Mutational analysis of an antibody Fv against a Rap1a immunity protein domain

An arginine at the end of a helix, close to the target's C-terminus, marks the site examined here, where the heavy and light chains of an antibody Fv meet. The target is a Rap1a immunity protein domain-containing protein from Hyphomicrobiales, possibly a single domain of it. All structures and binding effects are computed estimates and would need confirming by experiment.

Target sequence: MYEIRRISIAAILLAAGLSQPAFSQANVMGVGNLTCKQLIDMGDNEFRTASIISWVGGFASALNMVSMSSGRPVRDLAGIEPEFITKPIVAYCTKYPEKAVFPAIEAFIVRLPEKEFKLPMKP

Starting Fv: VH: EVKLEESGAELVRPGASVTLSCAASGYTFTSSYIHWVKQPPVGGLEWIGTLNPRTGSTAYNQNFKGRATLTADKSSSTAYMELRSLTSEDSAVYYCTREGFDTSDDGGVYYIDYWGQGTSVTVSS VL: DIQMTQSPSSLSASLGGKVTITCQSSQDIIGYIGWYQHKPGKGPRLLIHYTSDLAPDIPSRFSGSGSGRDYSFSISNLEPEDTATYYCLQMLPPPFTFGAGTKLELK

Co-folded model of the target and the binder:
């Protein structure tokens, strides 16, 4: 079981306009629920790389889908090279192996600029 | 070598607008975010906003939202900042900067790695 | 918004000595801090990124450390060229925020 400083993470998410997530076992699955040690222990291979990219991409896309349904700006995901996702998360987890992976994922997302999105007209 | 060449000093009247330019060279212009930073004559540095030159997406400091507009021209590799409704409090040096990322296998995170030389803007009646 | 409280505001030190500058963030910034040297008439220069990682071509007499909300930056074997203003910058959430700066003068 990992412990995250809720106040620190919640404050980062609120400053970036993201809701504070509920921190229970049922609310986060996969790479976002790992400790940094668990992520690093997977080894430097394509499976770990693909797992990070898929999880982070899916999470960021889901946040954008919620923003679109609320008429809010989306975060710019265009043209992001995979290494721009994976290297910061691996670097964080190498430096702080006892911490959770999720804050590094949030750091990637909250730094992305917003772009305008207009809801399409109903068919 | 990475270079950010900023436009020359500006002397403007209150209520006017100014557009500053930042010509980038030595790297792929669309691969990196551009930030703009204000340094008033007294006081510290203040982040104005971020531009993704690839997509035109932006983020702004609330203190400048509605008055600052960040744009880019990909064909000339030049970023622009328009600052409107100038007051004497806008008298400052303005920097354009590049957000770097370490691509080595040792990893890294995003950080501002290169700064322009700064553009002095003076707002006087 | 994250406030960066930088201390001290000014320093005087002797050549060959060592100084330490601190920044405290109002929230956990998970190491997303850089340290910059600023001399009059020039743009700031990156020294340290990500808490402790030296920028290219920066000598190892510059160092950084910290975690959470508490970060330190040190210069050892001080040289005359180290006279400058030093800033920390957090780059976790926008708005990205600077410390107030530390003016270093060599005696």
């Amino acid at each position: 079981m990992y412990e995250i400083r809720r106040i620190s993470i919640a404050a980062i998410l609120l400053a970036a306009g993201l809701s504070q997530p509920a921190f229970s076992q049922a609310n986060v699955m996969g790479v976002g629920n790992l400790t940094c040690k668990q992520l690093i222990d997977m080894g430097d291979n394509e499976f770990r790389t693909a797992s990070i990219i898929s999880w982070v991409g899916g999470f960021a896309s889901a946040l954008n889908m919620v923003s679109m349904s609320s008429g809010r700006p989306v975060r710019d995901l265009a043209g992001i090279e995979p290494e721009f996702i994976t290297k910061p998360i691996v670097a964080y987890c190498t430096k702080y192996p006892e911490k959770a992976v999720f804050p590094a994922i949030e750091a990637f997302i909250v730094r992305l600029p917003e772009k305008e999105f207009k809801l399409p007209m109903k068919p | 070598e990475v270079k950010l060449e900023e436009s020359g000093a500006e002397l403007v009247r209150p209520g006017a607008s100014v557009t500053l330019s930042c010509a980038a060279s030595g790297y792929t212009f669309t691969s990196s975010y551009i930030h703009w930073v204000k340094q008033p004559p007294v006081g510290g540095l203040e982040w104005i906003g971020t531009l993704n030159p690839r997509t035109g997406s932006t983020a702004y400091n609330q203190n400048f939202k509605g008055r600052a507009t960040l744009t880019a021209d990909k064909s000339s590799s030049t970023a622009y900042m328009e600052l409107r409704s100038l007051t004497s409090e806008d008298s400052a040096v303005y920097y354009c900067t590049r957000e770097g990322f370490d691509t080595s296998d040792d990893g890294g995170v995003y950080y501002i790695d290169y700064w322009g030389q700064g553009t002095s803007v003076t707002v006087s009646s | 918004d994250i406030q960066m409280t930088q201390s001290p505001s000014s320093l005087s030190a002797s050549l060959g000595g060592k100084v330490t500058i601190t920044c405290q963030s109002s929230q956990d910034i998970i190491g997303y801090i850089g340290w910059y040297q600023h001399k009059p008439g020039k743009g700031p220069r990156l020294l340290i990124h990500y808490t402790s990682d030296l920028a290219p071509d920066i000598p190892s007499r510059f160092s950084g450390s910290g975690s959470g909300r508490d970060y330190s930056f040190s210069i050892s074997n001080l040289e005359p060229e180290d006279t400058a203003t030093y800033y920390c910058l957090q780059m976790l959430p926008p708005p990205f925020t600077f410390g107030a700066g530390t003016k270093l003068e060599l005696k």

Binder residues carry the prefix H: or L: for the heavy or light chain, numbered sequentially along each, and target residues carry no prefix. In the starting model, the arginine, R111, forms a salt bridge with H:E99 and packs against H:Y110 and L:Y32. CDR-H2 hydrogen-bonds to D76, CDR-H3 covers the helix bearing F84, K87 and P88, and the light chain reaches Y92, K95 and Y96. Each design is compared with the parent sequence, meaning the best one found up to that point.

1. Engineered into the starting Fv, the L:P93E mutation is predicted to tighten binding greatly. This CDR-L3 position only grazes V110, whether as proline or as glutamate. Elsewhere, H:Y33 gains packing on F84, H:Y110 on F108 and L:P94 on R111, while H:F101 leaves K87 and P88 and L:Y32 leaves R111. The glutamate's own contacts do not explain the gain; removing a proline may let the loop settle differently, and an acid may suit the basic surroundings. L:P93E is carried forward.

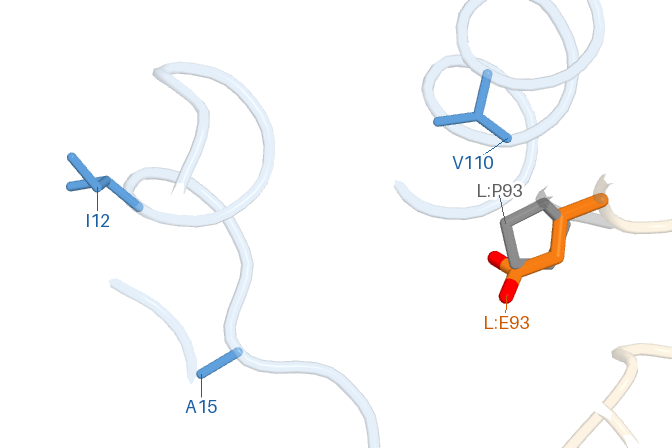
L:P93E is shown with target residues I12, A15 and V110, with the old side chain in gray, the new one in orange and the target in blue. In every panel, a dashed line is a polar contact in that particular model; the text follows the consensus of the predictions, so the two can differ.

2. In comparison to the parent sequence, the binder carrying H:D102Y and L:Y32W shows a large loss of predicted affinity. The CDR-H3 aspartate lies at the margin of K87, and its replacement finds no lasting contact. In CDR-L1, the tryptophan packs on P88 and R111, whereas the tyrosine packs on A107, and H:Y33 loses F84. Either the bulkier ring or the removal of an acid near a lysine could be responsible. Neither mutation is kept.

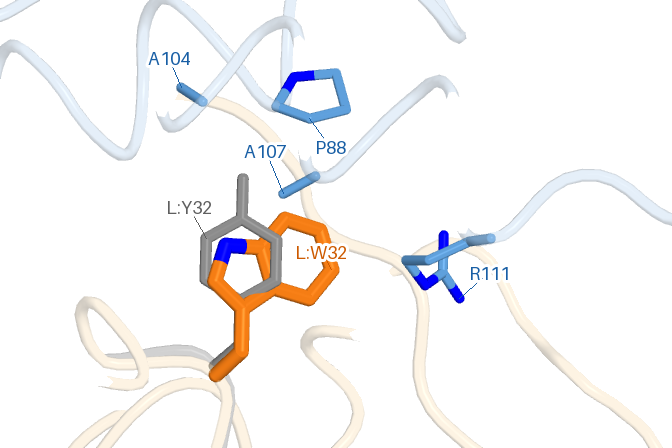
L:Y32W is shown with target residues P88, A104, A107 and R111.

3. Binding is next examined for the H:G108S and L:F96Y variant, and the predicted result is a gain over the parent sequence. H:108 has no persistent target contact as glycine or serine. In CDR-L3, the phenylalanine packs on R111, and the tyrosine, with its added hydroxyl, hydrogen-bonds to it. The backbone of L:M91 also bonds to R111, L:D28 pairs with K99, and L:S67 packs on Y96. Better polar partners for the arginine are a plausible cause, although an indirect effect of the serine cannot be excluded. Both mutations enter the parent sequence.

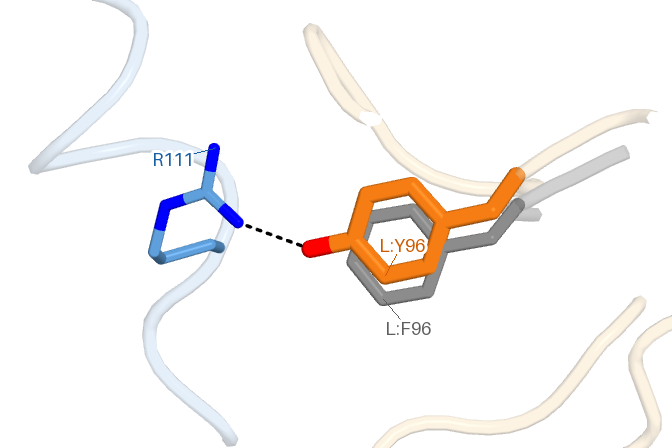
L:F96Y is shown with target residue R111.

4. The H:Y110L and L:D53Y mutant is expected to bind far less avidly than the parent sequence. In the parent, H:Y110 packs among F84, P88, F108 and R111 and hydrogen-bonds to the F84 backbone, while L:D53 in CDR-L2 forms a salt bridge with K95. The mutant cannot be placed reliably on the target. Leucine lacks both ring and hydroxyl, and tyrosine lacks the charge to pair with lysine, so either change could account for the loss. Both are discarded.

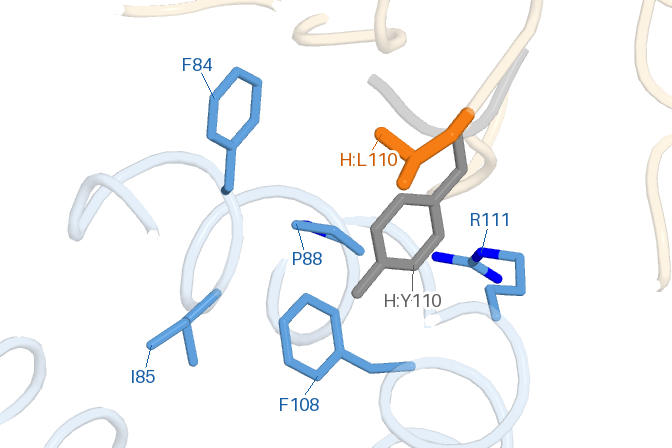
H:Y110L is shown with target residues F84, I85, P88, F108 and R111.

5. Within the binder, the L:P94D change sharply decreases modelled affinity. The CDR-L3 proline packs on V110 and R111, and with aspartate no dependable complex emerges. Although an acid might seem a natural neighbour for arginine, this position appears to need the nonpolar surface of proline, its restraint on the loop, or both. The proline stays.

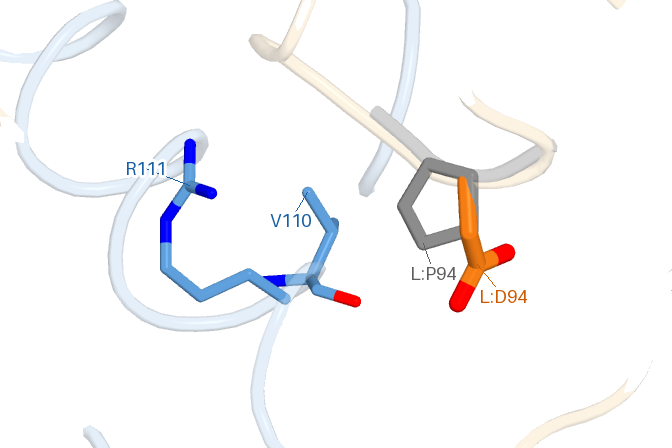
L:P94D, laid onto the earlier design's pose, is shown with target residues V110 and R111.

6. Introduced into the parent sequence, the H:Y110R mutation is predicted to loosen binding severely. The binding mode becomes uncertain, and here the effect belongs to this CDR-H3 position alone. Arginine would bring a flexible, positive side chain into a largely hydrophobic patch, beside the like charge of R111. Together with design 4, this suggests that the patch prefers the tyrosine ring, which is retained.

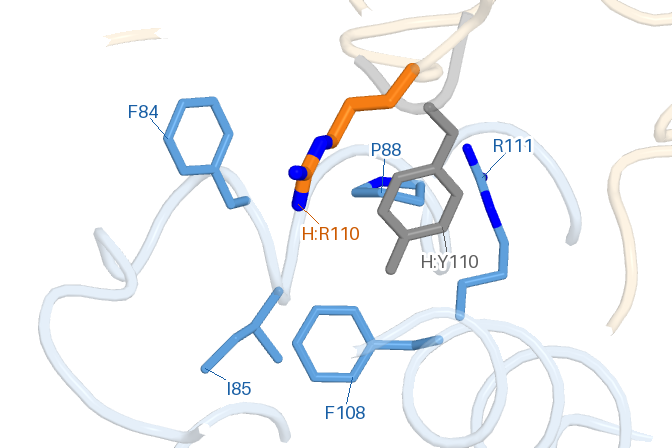
H:Y110R is shown with target residues F84, I85, P88, F108 and R111.

7. Relative to the parent sequence, the binder carrying H:Y33F and H:S57R shows a steep fall in computed affinity. H:Y33 in CDR-H1 ordinarily packs on F84 and P113, and H:S57 in CDR-H2 hydrogen-bonds to D76 while lying against it and P113. No trustworthy pose is obtained for the variant. Arginine may be too long for the serine's place despite its complementary charge, but the missing tyrosine hydroxyl may also matter. The parent sequence is unchanged.

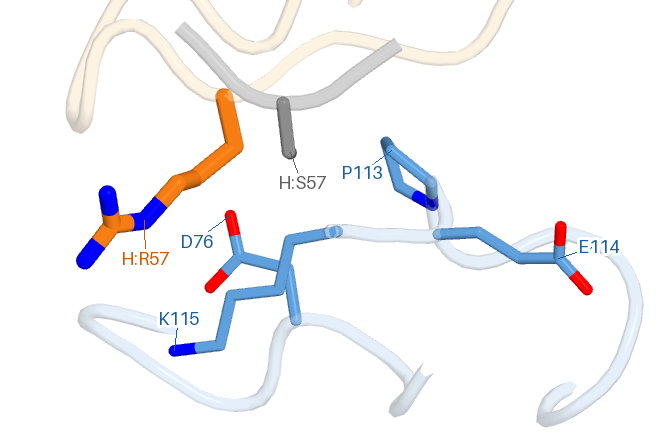
H:S57R is shown with target residues D76, P113, E114 and K115.

8. For the L:E93K variant, the predicted result is a large loss of binding relative to the parent sequence. The glutamate just brushes R6 and V110, whereas the lysine packs on V110. The binder shifts, however: H:V109 loses F84, and L:T51 and the L:G66 backbone lose their hydrogen bonds to Y96. Since glutamate outperforms both proline and lysine, negative charge is probably favoured here, perhaps through longer-range attraction to target arginines. The glutamate remains.

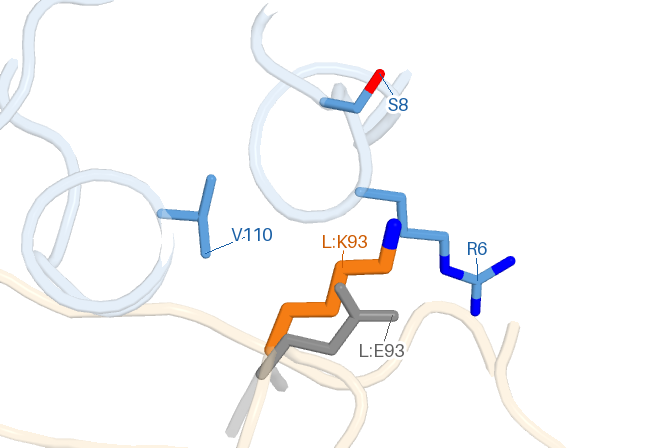
L:E93K is shown with target residues R6, S8 and V110.

9. The H:S57D and H:S104D mutant should, by prediction, bind much less avidly than the parent sequence. Its position on the target is unresolved. An aspartate at H:57 would replace a hydrogen-bond donor to D76 with a like charge, while H:S104 in CDR-H3 has only a glancing contact with K87. Designs 7 and 9 are both consistent with a need for a small, neutral residue at H:57, though neither isolates it. Both serines are retained.

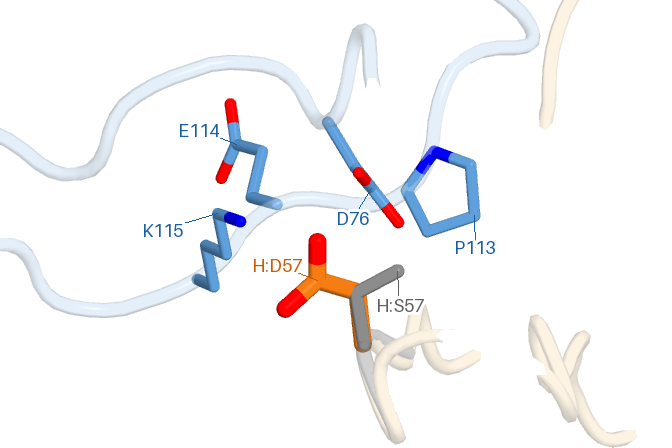
H:S57D, laid onto the earlier design's pose, is shown with target residues D76, P113, E114 and K115.

10. Within the binder, the H:E99D and L:L92K changes leave predicted affinity about the same. The shorter acid in CDR-H3 preserves the salt bridge with R111. In CDR-L3, the leucine packs on R6, whereas the lysine only skirts E106, A107 and V110. H:F101 gains packing on F84 and P88, but H:Y33 and H:V109 lose F84. Both positions may be tolerant, or the effects may cancel. The pair is not adopted.

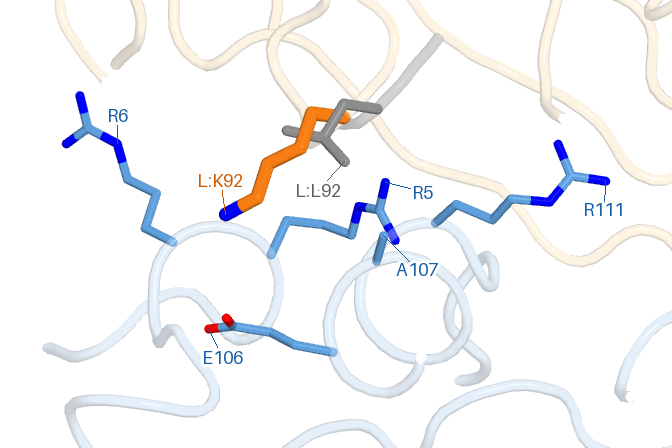
L:L92K is shown with target residues R5, R6, E106, A107 and R111.

11. Engineered into the parent sequence, the L:I30R and L:L92Y mutations are predicted to weaken binding greatly. In the parent, L:I30 of CDR-L1 packs on the target's Y92 and P103, and L:L92 on R6; the variant yields no convincing complex. A long, charged side chain seems ill suited to the isoleucine's nonpolar seat, but this design alone cannot separate the two effects. Neither is carried forward.

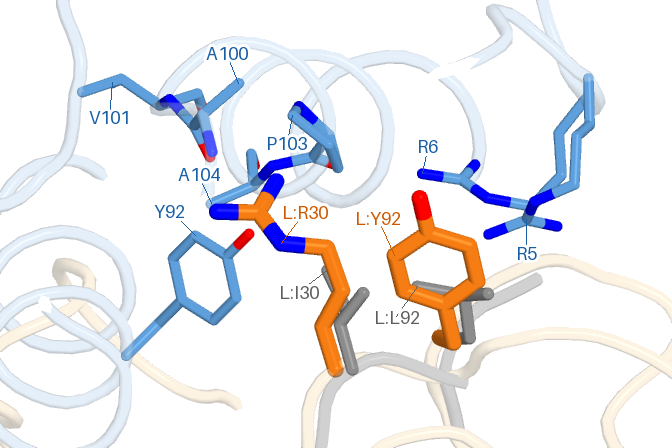
L:I30R and L:L92Y, laid onto the earlier design's pose, are shown with target residues R5, R6, Y92, A100, V101, P103 and A104.

12. In comparison to the parent sequence, the binder carrying H:N52R and L:L92Y shows a gain in predicted affinity. Where the CDR-H2 asparagine hydrogen-bonds to D76, the arginine packs on it, forms a salt bridge with it and also bonds to the A78 backbone. L:Y92 packs on A107 instead of R6, L:I30 gains A104, and L:Y32 engages P88. These contacts apparently outweigh the loss of the H:E99 and L:Y96 bonds to R111 and of H:Y110 packing on F108. Neither mutation can be credited alone, but the tolerance of L:L92Y here points to L:I30R as the likelier liability in design 11. Both join the parent sequence.

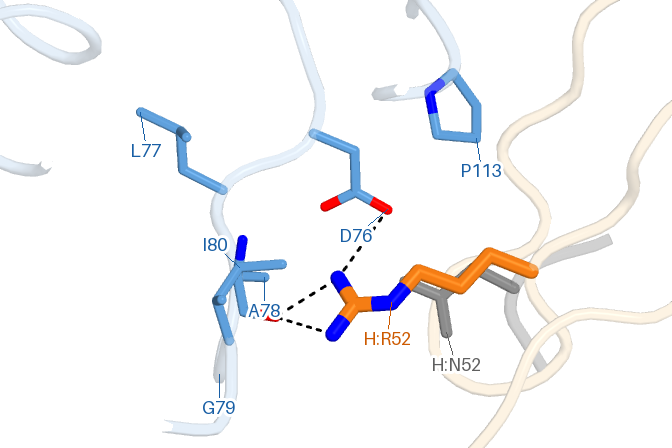
H:N52R is shown with target residues D76, L77, A78, G79, I80 and P113.

13. When the H:D105P variant is examined, the computed result is a large loss of binding relative to the parent sequence. The aspartate lies at the fringe of K87, the proline makes no sustained contact, and H:R54 gains a hydrogen bond to the G79 backbone. These small differences do not explain the result. Proline may distort CDR-H3, or the lost negative charge may count near the lysine. The aspartate is kept.

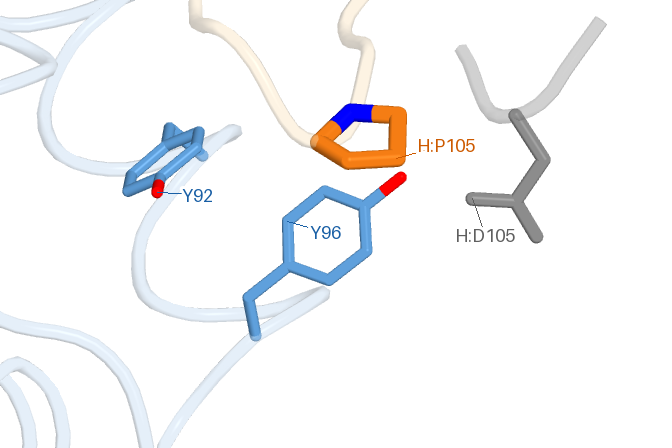
H:D105P, with the old binder laid onto the new pose, is shown with target residues Y92 and Y96.

14. The H:G107Y and L:G31A mutant is expected to bind less avidly than the parent sequence. The CDR-H3 glycine hydrogen-bonds to K87 through its backbone, and the tyrosine exchanges this for packing. In CDR-L1, the alanine packs on Y96, which the glycine scarcely reaches, but L:T51 loses its hydrogen bond to that residue. The added packing seems a poor trade for the hydrogen bonds, and either glycine may also help shape its loop. Neither mutation is taken up.

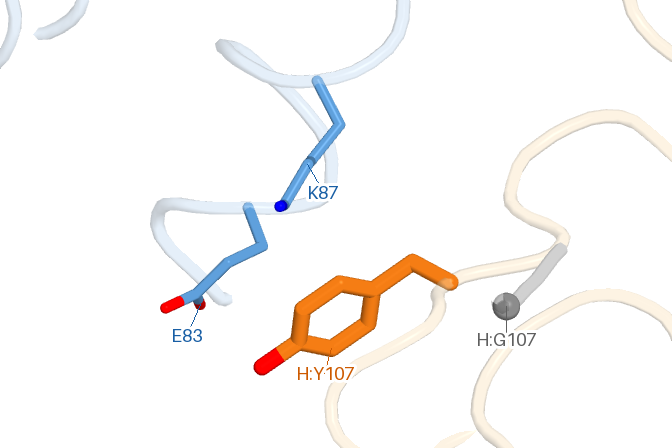
H:G107Y is shown with target residues E83 and K87.

The best overall is design 12, which carries H:N52R, H:G108S, L:L92Y, L:P93E and L:F96Y. Its interface is modelled with confidence, and it is predicted to bind far better than the starting Fv.

Final Fv: VH: EVKLEESGAELVRPGASVTLSCAASGYTFTSSYIHWVKQPPVGGLEWIGTLRPRTGSTAYNQNFKGRATLTADKSSSTAYMELRSLTSEDSAVYYCTREGFDTSDDGSVYYIDYWGQGTSVTVSS VL: DIQMTQSPSSLSASLGGKVTITCQSSQDIIGYIGWYQHKPGKGPRLLIHYTSDLAPDIPSRFSGSGSGRDYSFSISNLEPEDTATYYCLQMYEPPYTFGAGTKLELK

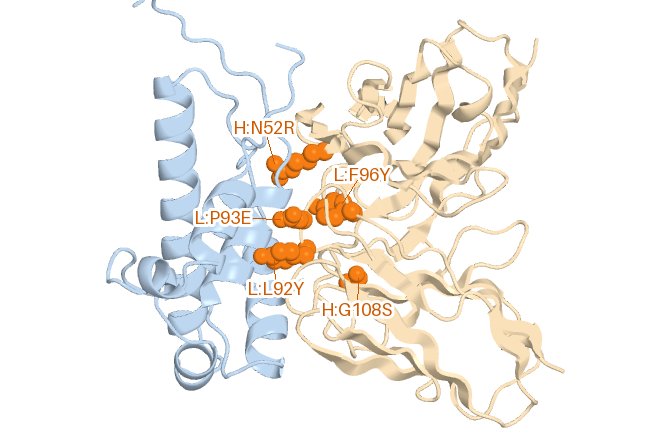
The final complex is shown with the target in pale blue, the binder in pale orange and the side chains that differ from the start as orange spheres.

For this target, the predictions favour aromatic and nonpolar packing around F84, P88, V110 and R111, with the clearest support for tyrosine at H:110 and proline at L:94. Glutamate is preferred at L:93 despite its slight contact. Evidence from paired mutations further favours arginine at H:52 and serine at H:57 facing D76, a hydrophobic residue at L:30 against Y92 and P103, tyrosines at L:32, L:92 and L:96, and glycines at H:107 and L:31. Aspartates at L:28 and L:53 complement K99 and K95, whereas a salt bridge to R111 appears dispensable. The predictions argue against charged residues in the packing positions, lysine at L:93, proline at H:105, and added bulk that displaces hydrogen bonds to K87 or Y96.